# Substitutions in an antibody Fv against a regulator of ribonuclease activity B domain

The starting design was a 223-residue antibody Fv that had no reliably modelled position on its target, a regulator of ribonuclease activity B domain-containing protein from Alteromonadaceae. All structures and effects described here came from computation, not from experiment.

Target sequence: MLGIDTFPEDDQTSQILAEMAESGIDLSQEMKIDFIGAFEFKETAEEAIKIVESLVISGRQFETVKLAKPEFGGGVELIASLTLVPTQEVITEIDDAFTTCIENLRGYSDGWGVELEM

Starting design: VH: QVQLVQSGAEVKKPGESVKVSCKASGYTGRFSLYHWVRQAPGQGLEWMGWIRDFLFNPQYNEKFKGRVTITADKSTSTAYMELSSLRSEDTAVYYCARTYDGNLYWGQGTTVTVSS VL: DIQMTQSPSSLSASVGDRVTITCKASQNIGNNFAWYQQKPGKAPKLLISSADELDSGVPSRFSGSGSGTDFTLTISSLQPEDFATYFCQQKKYRSLTFGQGTKVEIK

The two are predicted to dock like this:
Amino acid sequence: MLGIDTFPEDDQTSQILAEMAESGIDLSQEMKIDFIGAFEFKETAEEAIKIVESLVISGRQFETVKLAKPEFGGGVELIASLTLVPTQEVITEIDDAFTTCIENLRGYSDGWGVELEM
Amino acid sequence: QVQLVQSGAEVKKPGESVKVSCKASGYTGRFSLYHWVRQAPGQGLEWMGWIRDFLFNPQYNEKFKGRVTITADKSTSTAYMELSSLRSEDTAVYYCARTYDGNLYWGQGTTVTVSS
Amino acid sequence: DIQMTQSPSSLSASVGDRVTITCKASQNIGNNFAWYQQKPGKAPKLLISSADELDSGVPSRFSGSGSGTDFTLTISSLQPEDFATYFCQQKKYRSLTFGQGTKVEIK
């Protein structure tokens, strides 16, 4: 059995990437990607900043990690950003590592995205 | 005060798609969210997904995985929800709702009827 | 996912009655909780935010209580305009969930 490729499953990451491409975004370009976590308490979110800043995923680190007040609900959002060429494989790998990190700190992952300003 | 105006009622056949629009006016913060929620006749409220109006970062209820697409156009203050491969059980009122000052504000609803 | 279990599913009451509706969250949500009123053919209307804060213009006969997992909506003296369906909602997580609703009908 030689050269077996893994097909991307029809998952939410693949769906979002397809929607970006359909909107005319050139997925071969580097772009800033935000990974968003949510925490009940500010103190827990503040501790998470340093942990998320130190996270290395296949040689990549987040370029910025900041806190923000969520628009809906209580608590605090953590926004971790880096610049990369977004592929399903890369995004999934980072999202999995980010999510594991956030959940170990009693937070939860709130997805990822790209800012599309006009 | 946020006002949300949705597109008009739709009648569809099974297997077709529907795209509902939701135009917002009023203050929108940096992390403002559009939610989509549906209500089948005589049933409760079912969350479908959300998107921020300045990020391409939709989040979907896994129940609808692969069938729902949520988008936003910041220049027109409009969000869209498209549901594909319609079934008769998708007959419902579809609401958009947007966060403002920690609370949800709801559109008037869009009735989608899926029948043979 | 946070499941919201609302009870009763329906009740019959007369004008002037005291009505109590309960809602239980499957995990602690603090006060990230709201009550909505919905009349036929209308969008839900916010009644109570943060478990116990009446929205602007909501009559004082409505009250909310609870935190954590157990929440209660009370109508102290039911009025004709209060016959409606009531929903609870968690808002701790953005993947929103709602109770199944309580229909309050004329006895």
């Amino acid at each position: 059995m030689l050269g077996i490729d893994t097909f991307p499953e029809d998952d939410q990451t693949s769906q979002i990437l397809a929607e970006m491409a359909e909107s005319g975004i050139d997925l071969s370009q580097e772009m800033k990607i935000d990974f968003i976590g949510a925490f009940e308490f500010k103190e827990t979110a503040e501790e998470a900043i340093k942990i998320v800043e130190s996270l290395v995923i296949s040689g990549r680190q987040f370029e910025t990690v900041k806190l923000a007040k969520p628009e809906f609900g209580g608590g605090v959002e953590l926004i971790a950003s880096l610049t990369l060429v977004p592929t399903q494989e890369v995004i999934t790998e980072i999202d999995d590592a980010f999510t594991t990190c956030i959940e170990n700190l009693r937070g939860y992952s709130d997805g990822w995205g790209v800012e599309l300003e006009m | 005060q946020v006002q949300l105006v949705q597109s008009g009622a739709e009648v569809k056949k099974p297997g077709e798609s529907v795209k509902v629009s939701c135009k917002a006016s009023g203050y929108t913060g940096r992390f403002s969210l559009y939610h989509w929620v549906r209500q089948a006749p005589g049933q409760g409220l079912e969350w479908m997904g959300w998107i921020r109006d300045f990020l391409f970062n939709p989040q979907y209820n896994e129940k609808f995985k692969g069938r729902v697409t949520i988008t936003a156009d910041k220049s027109t203050s409009t969000a869209y929800m498209e549901l594909s491969s319609l079934r008769s059980e998708d007959t419902a009122v579809y609401y958009c709702a947007r966060t403002y000052d920690g609370n949800l504000y709801w559109g008037q609803g869009t009735t989608v009827t899926v029948s043979s | 996912d946070i499941q919201m279990t609302q009870s009763p599913s329906s009740l019959s009451a007369s004008v002037g009655d005291r009505v109590t509706i309960t809602c239980k969250a499957s995990q602690n949500i603090g006060n990230n909780f709201a009550w909505y009123q919905q009349k036929p053919g209308k969008a839900p209307k916010l009644l109570i935010s943060s478990a116990d804060e009446l929205d602007s213009g909501v009559p004082s006969r409505f009250s909310g209580s609870g935190s954590g997992t157990d929440f209660t909506l009370t109508i102290s003296s039911l009025q004709p305009e209060d016959f409606a369906t009531y929903f609870c909602q968690q808002k701790k997580y953005r993947s929103l969930t709602f109770g199944q609703g309580t229909k309050v009908e004329i006895k």

H: and L: mark the binder's heavy and light chains, each numbered sequentially, and residues without a prefix belong to the target. Each variant was built on, and compared with, the best design so far.

## H:R52K, H:T99Y and L:K92Q

These substitutions swapped one basic side chain for another in CDR-H2, added a ring to CDR-H3 and removed a charge from CDR-L3. The original residues had no dependable contacts. The variant ranked lower and was dropped. Its placement was also uncertain, leaving no structural explanation.

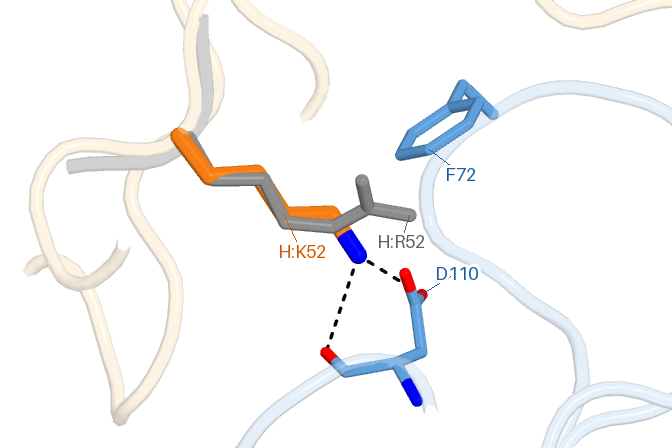
H:R52K near F72 and D110, with the old binder laid onto the new pose, the old side chain gray, the new one orange and target residues blue. Throughout, dashed lines are the polar contacts of just the one model drawn; the text counts only contacts that most of the models share.

## H:G29R and H:T99W

Small residues in CDR-H1 and CDR-H3, neither with a known partner, became bulky ones. The pair was predicted to be harmful and was discarded. The Fv still lacked a clear binding position.

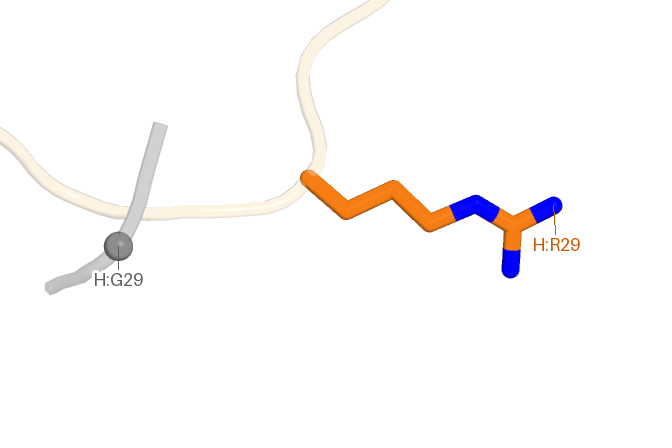
H:G29R, with the old binder laid onto the new pose and no target residue close enough to draw.

## H:F31L, H:S32G and H:F56L

Phenylalanines in CDR-H1 and CDR-H2 became leucines, and a CDR-H1 serine lost its side chain. None had established contacts. Predicted binding was reduced, so the start stayed in place. No trustworthy interface emerged to show why.

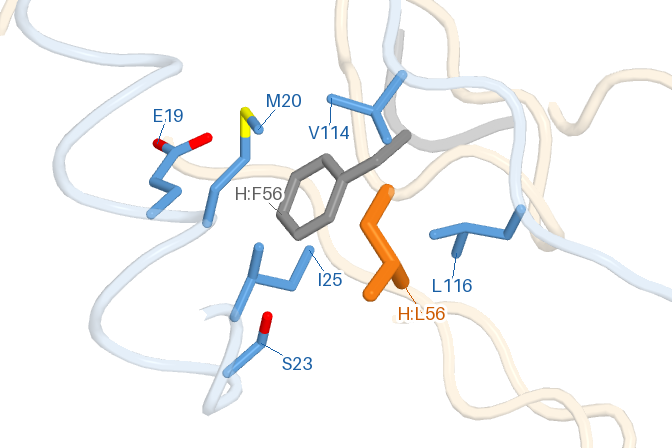
H:F56L with E19, M20, S23, I25, V114 and L116.

## H:F54Y, H:N57Q and L:N32Y

This variant added a hydroxyl and lengthened an amide in CDR-H2, and put a ring into CDR-L1, all at sites without assignable contacts. The set was predicted to be tolerated, ranking about level with the start. Placement remained unresolved, and nothing was carried forward.

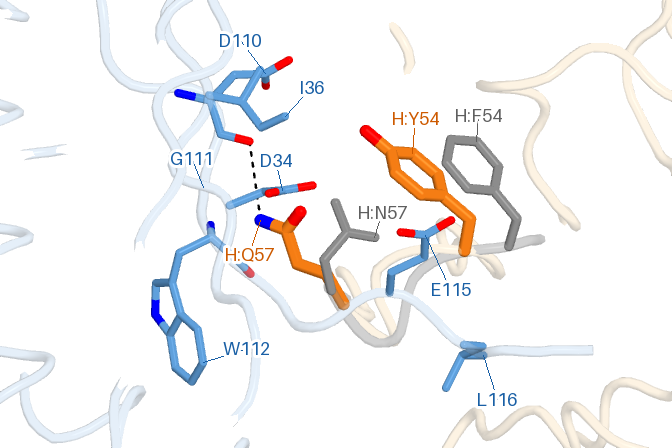
H:F54Y and H:N57Q with D34, I36, D110, G111, W112, E115 and L116.

## H:R52H and H:F56I

In CDR-H2, an arginine became a shorter, mostly neutral histidine and a phenylalanine became a branched isoleucine. Their earlier partners were unknown. Predicted affinity fell, and the pair was set aside, again without a credible model to interpret.

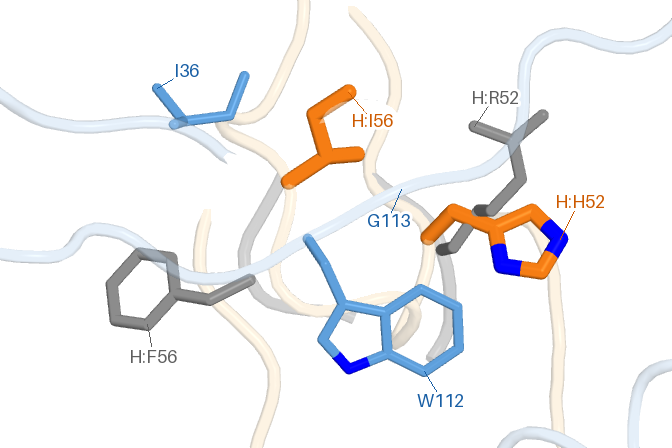
H:R52H and H:F56I near I36, W112 and G113, with the old binder laid onto the new pose.

## H:F54A and H:P58R

Here CDR-H2 lost a large ring and traded a rigid proline for a flexible, positive arginine. Neither old residue had defined contacts. The pair was predicted to be advantageous, and this became the best design so far.

The Fv now had a convincing position. H:A54 formed a backbone-to-backbone hydrogen bond with L116 in the target's C-terminal tail, while H:R58 lay against I16 and made a salt bridge with E19 on a helix. Less bulk may have let the loop approach the tail, and arginine suited the acidic helix, but their contributions could not be separated.

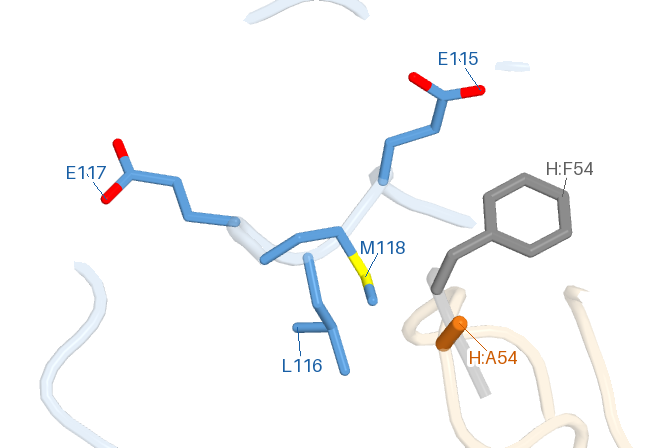
H:F54A with E115, L116, E117 and M118.

## H:L55Y, L:Y93R and L:R94P

H:L55 in CDR-H2 had rested against V114 and E115. In CDR-L3, L:Y93 had touched Y108, and L:R94 had formed salt bridges with E77 and D110. The three substitutions were predicted to be damaging and were not kept.

H:Y55 gained a hydrogen bond to D34 and reached I36 and G113, and L:R93 still met Y108. L:P94, however, only grazed F72. Elsewhere, H:F56 lost its side-chain contact with V114, and framework residue H:Y60 left Q12 and Q15. Losing the salt bridges was a plausible cost, though it was not tested alone.

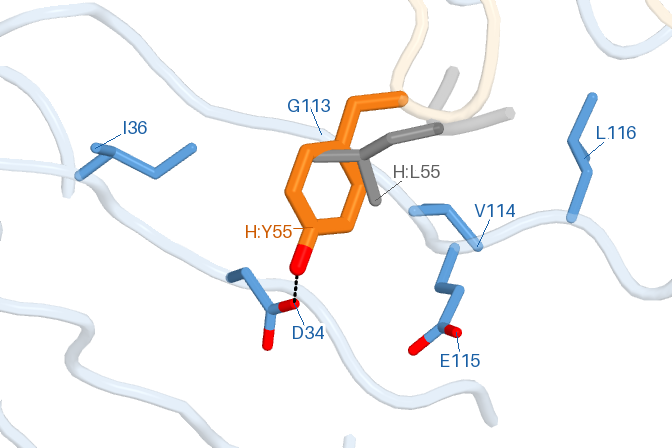
H:L55Y with D34, I36, G113, V114, E115 and L116.

## H:F31Y and H:F56L

H:F31 had touched E71 and shared a backbone hydrogen bond with it. H:F56 had sat among I16, E19, M20, I25, V114 and L116, also pairing its backbone with V114. With tyrosine and leucine in their places, predicted affinity fell sharply and the variant was rejected.

The Fv no longer had a dependable position. Leucine may have underfilled the largely hydrophobic patch between helix and tail, although the added hydroxyl at H:31 could also have mattered.

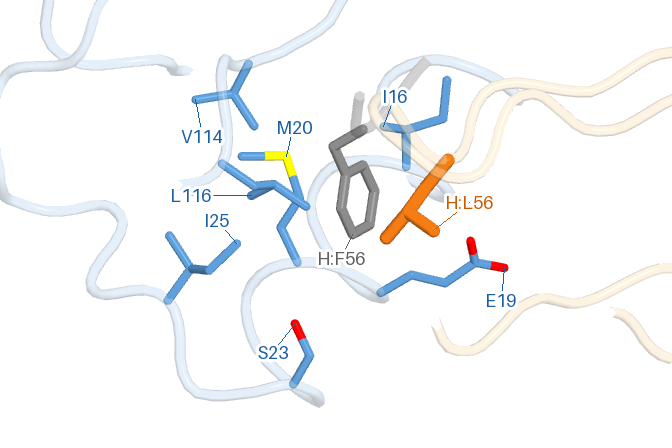
H:F56L with I16, E19, M20, S23, I25, V114 and L116.

## H:S32D and H:R58Y

H:S32, which had only brushed E71, became acidic, while H:R58, the partner of I16 and E19, became aromatic. This variant ranked lower and went no further. Its placement became uncertain. Both substitutions made the binder more negative, probably a poor match for the nearby glutamates.

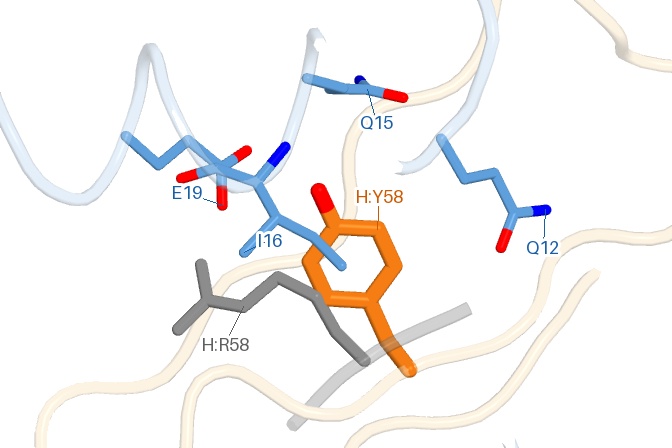
H:R58Y with Q12, Q15, I16 and E19.

## H:L55S

The leucine lying against V114 and E115 was replaced by a small, polar serine. Predicted binding was improved, and the substitution was carried forward.

H:S55 touched L116 and took over the backbone hydrogen bond with V114 from H:F56, while H:Y60 lost its contacts with Q12 and Q15. The gain belonged to this one substitution, and it suggested that a smaller side chain let the loop align better with the tail's backbone.

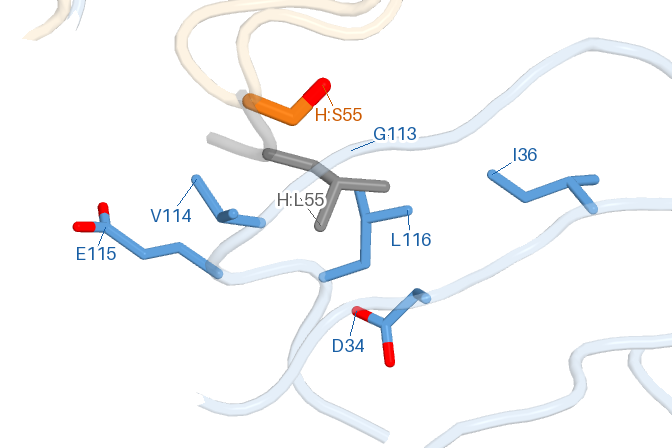
H:L55S with D34, I36, G113, V114, E115 and L116.

## H:F31K, H:G102N and L:N32Y

By now H:F31 leaned on L116 and M118. H:G102 in CDR-H3 skimmed F72 and G73, and L:N32 had no consistent contact. The combination was predicted to be helpful and became the best design so far.

H:K31 made only light contact with E71 and the tail from E115 to E117, an acidic neighbourhood suited to lysine. H:N102 hydrogen-bonded to the backbone of G73, L:Y32 covered G73 and G74, and L:K92 gained a backbone bond with G74. Glycines leave their backbone accessible, so a closer grip on this loop was a likely benefit. No single substitution could be credited, and L:N32Y had earlier been part of a neutral variant.

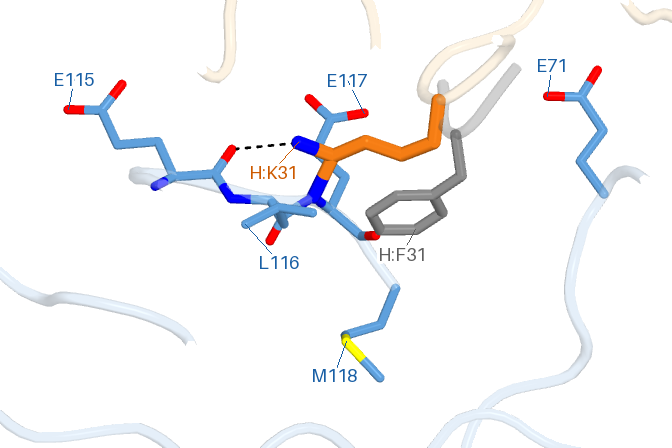
H:F31K with E71, E115, L116, E117 and M118.

## H:N57W and L:K92F

H:N57 had touched W112 and hydrogen-bonded to the backbones of D110 and W112 in a target strand. L:K92 had made a salt bridge with E40 as well as its bond with G74. Making both aromatic was predicted to be severely damaging, and the variant was discarded.

H:W57 reached I36 and kept a bond to D110 but lost the one to W112. L:F92 lay across E40, G74 and G75, retaining the backbone bond. H:W50 left D110, and H:R52 switched its salt bridge from E77 to E115. Either the weakened strand pairing or the lost lysine charge might have been responsible.

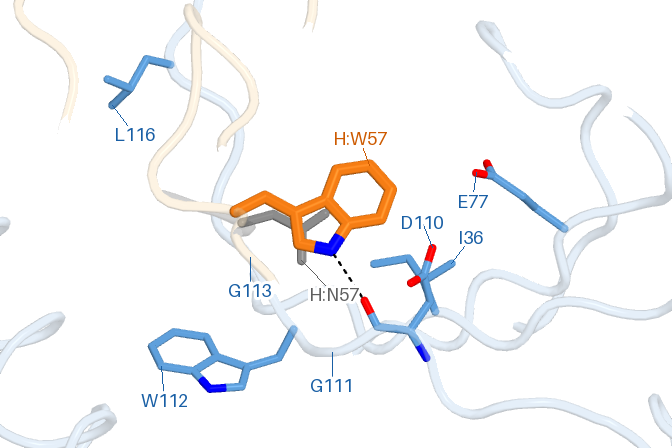
H:N57W with I36, E77, D110, G111, W112, G113 and L116.

## L:K91V and L:Y93L

In CDR-L3, L:K91 had lain against F72 and L:Y93 against Y108. With smaller aliphatic residues at both sites, predicted binding was reduced, so neither was kept. Both contacts persisted and H:Y60 regained Q12, so the contacts did not explain the decline.

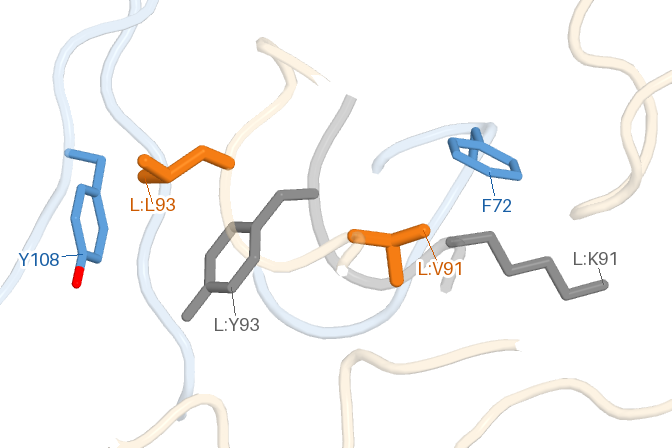
L:K91V and L:Y93L with F72 and Y108.

## H:D101G and L:K92F

H:D101 in CDR-H3 had been in marginal contact with E71, and L:K92 had engaged E40 and G74. Predicted affinity rose with this pair, making it the best design so far.

H:G101 lightly touched E71 and F72, and L:F92 again covered E40, G74 and G75 with its backbone bond intact. H:R52 again moved from E77 to E115, while H:S55 gained contact with E115 and H:Y60 with Q12. Removing an acid beside E71 may have eased repulsion, and the ring may have suited the flat glycine loop. Whichever mattered more, the E40 salt bridge was dispensable here.

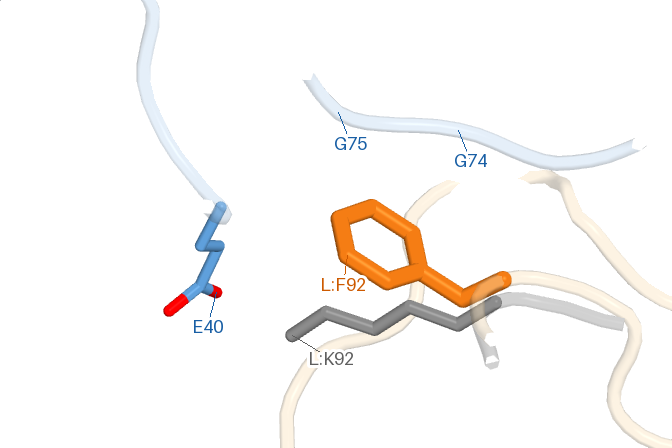
L:K92F with E40, G74 and G75.

## H:N57W and H:T99S

Tryptophan replaced the asparagine bonded to the D110 and W112 backbones, and serine replaced the threonine touching F72. The variant ranked far lower and was dropped.

H:S99 still met F72. H:W57 contacted I36, W112 and G113 but made neither hydrogen bond. H:R30 lost its links to E115 and L116, and H:A54 its bond to L116, suggesting that the bulky ring had also disturbed the hold on the tail.

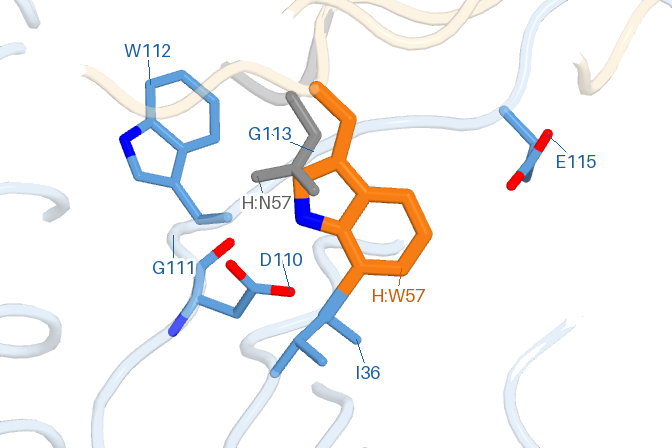
H:N57W with I36, D110, G111, W112, G113 and E115.

## H:N57W

This time only the asparagine bonded to D110 and W112 was changed. The substitution was predicted to be very harmful and was not adopted.

The ring spread over D34, I36, W112 and G113 without either backbone bond. H:L33 gained F72, but H:S55 lost E115 and H:Q59 lost D110. Tryptophan alone was therefore enough for a large predicted loss, probably because its added surface could not replace a compact amide that both donates and accepts hydrogen bonds.

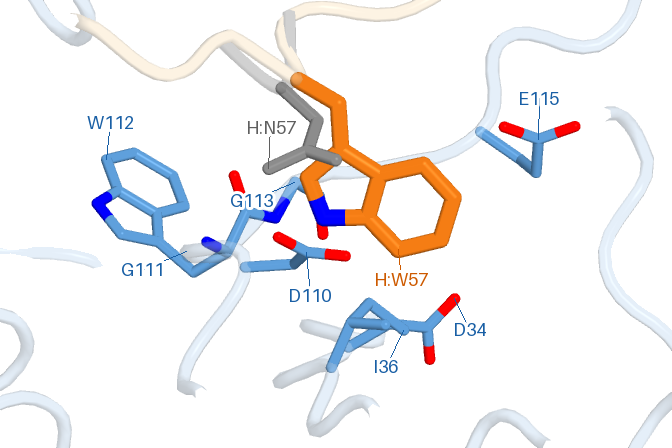
H:N57W with D34, I36, D110, G111, W112, G113 and E115.

## H:N57W and L:D55Q

Replacement of the strand-bound asparagine was paired with neutralizing L:D55, a CDR-L2 residue without lasting target contact. Predicted affinity fell steeply, and the pair was rejected. No reliable placement remained, and the tryptophan was the likely main cause.

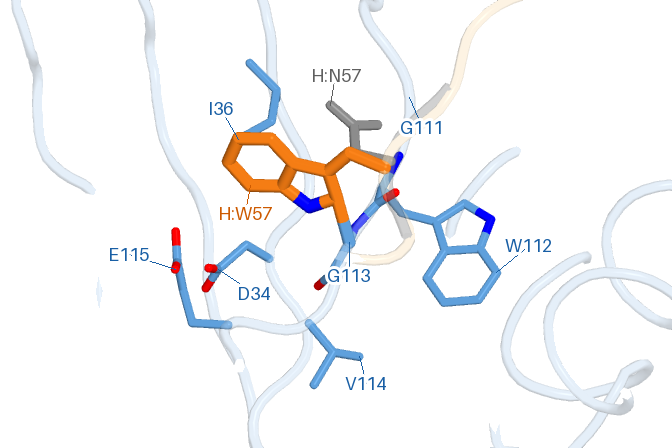
H:N57W with D34, I36, G111, W112, G113, V114 and E115.

## The overall best design

The best design carried H:F31K, H:F54A, H:L55S, H:P58R, H:D101G, H:G102N, L:N32Y and L:K92F. It ranked far higher than the start, with a confidently predicted interface.

Final design: VH: QVQLVQSGAEVKKPGESVKVSCKASGYTGRKSLYHWVRQAPGQGLEWMGWIRDASFNRQYNEKFKGRVTITADKSTSTAYMELSSLRSEDTAVYYCARTYGNNLYWGQGTTVTVSS VL: DIQMTQSPSSLSASVGDRVTITCKASQNIGNYFAWYQQKPGKAPKLLISSADELDSGVPSRFSGSGSGTDFTLTISSLQPEDFATYFCQQKFYRSLTFGQGTKVEIK

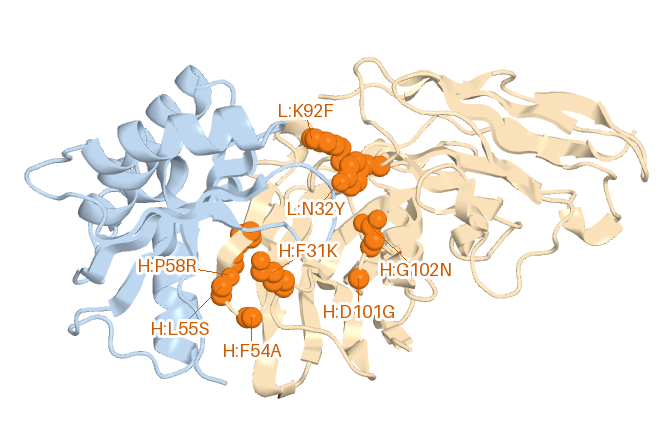
The final complex, with the target pale blue, the binder pale orange and side chains that differ from the start as orange spheres.

## What this target wants from a binder

The predictions favored a CDR-H2 that follows the target's backbone. That meant small residues at H:54 and H:55 to pair with L116 and V114, and asparagine at H:57 to bond with D110 and W112. Beside them, the best design kept a phenylalanine at H:56 against M20, I25 and L116.

Positive side chains suited the acidic surface: H:R58 at E19, H:R30 and H:R52 at E115, H:K31 near E71, and L:R94 at E77. The F72 loop was the other main contact area. H:T99, H:L104, L:K91 and L:L96 surrounded F72, the amide of H:N102 bonded to G73, and rings at L:32 and L:92 covered the glycines.

The clearest thing to avoid was tryptophan at H:57. On weaker evidence from combined substitutions, the predictions also disfavored aliphatic replacements for H:F56, acids near E71, and removal of the arginines at H:52, H:58 and L:94.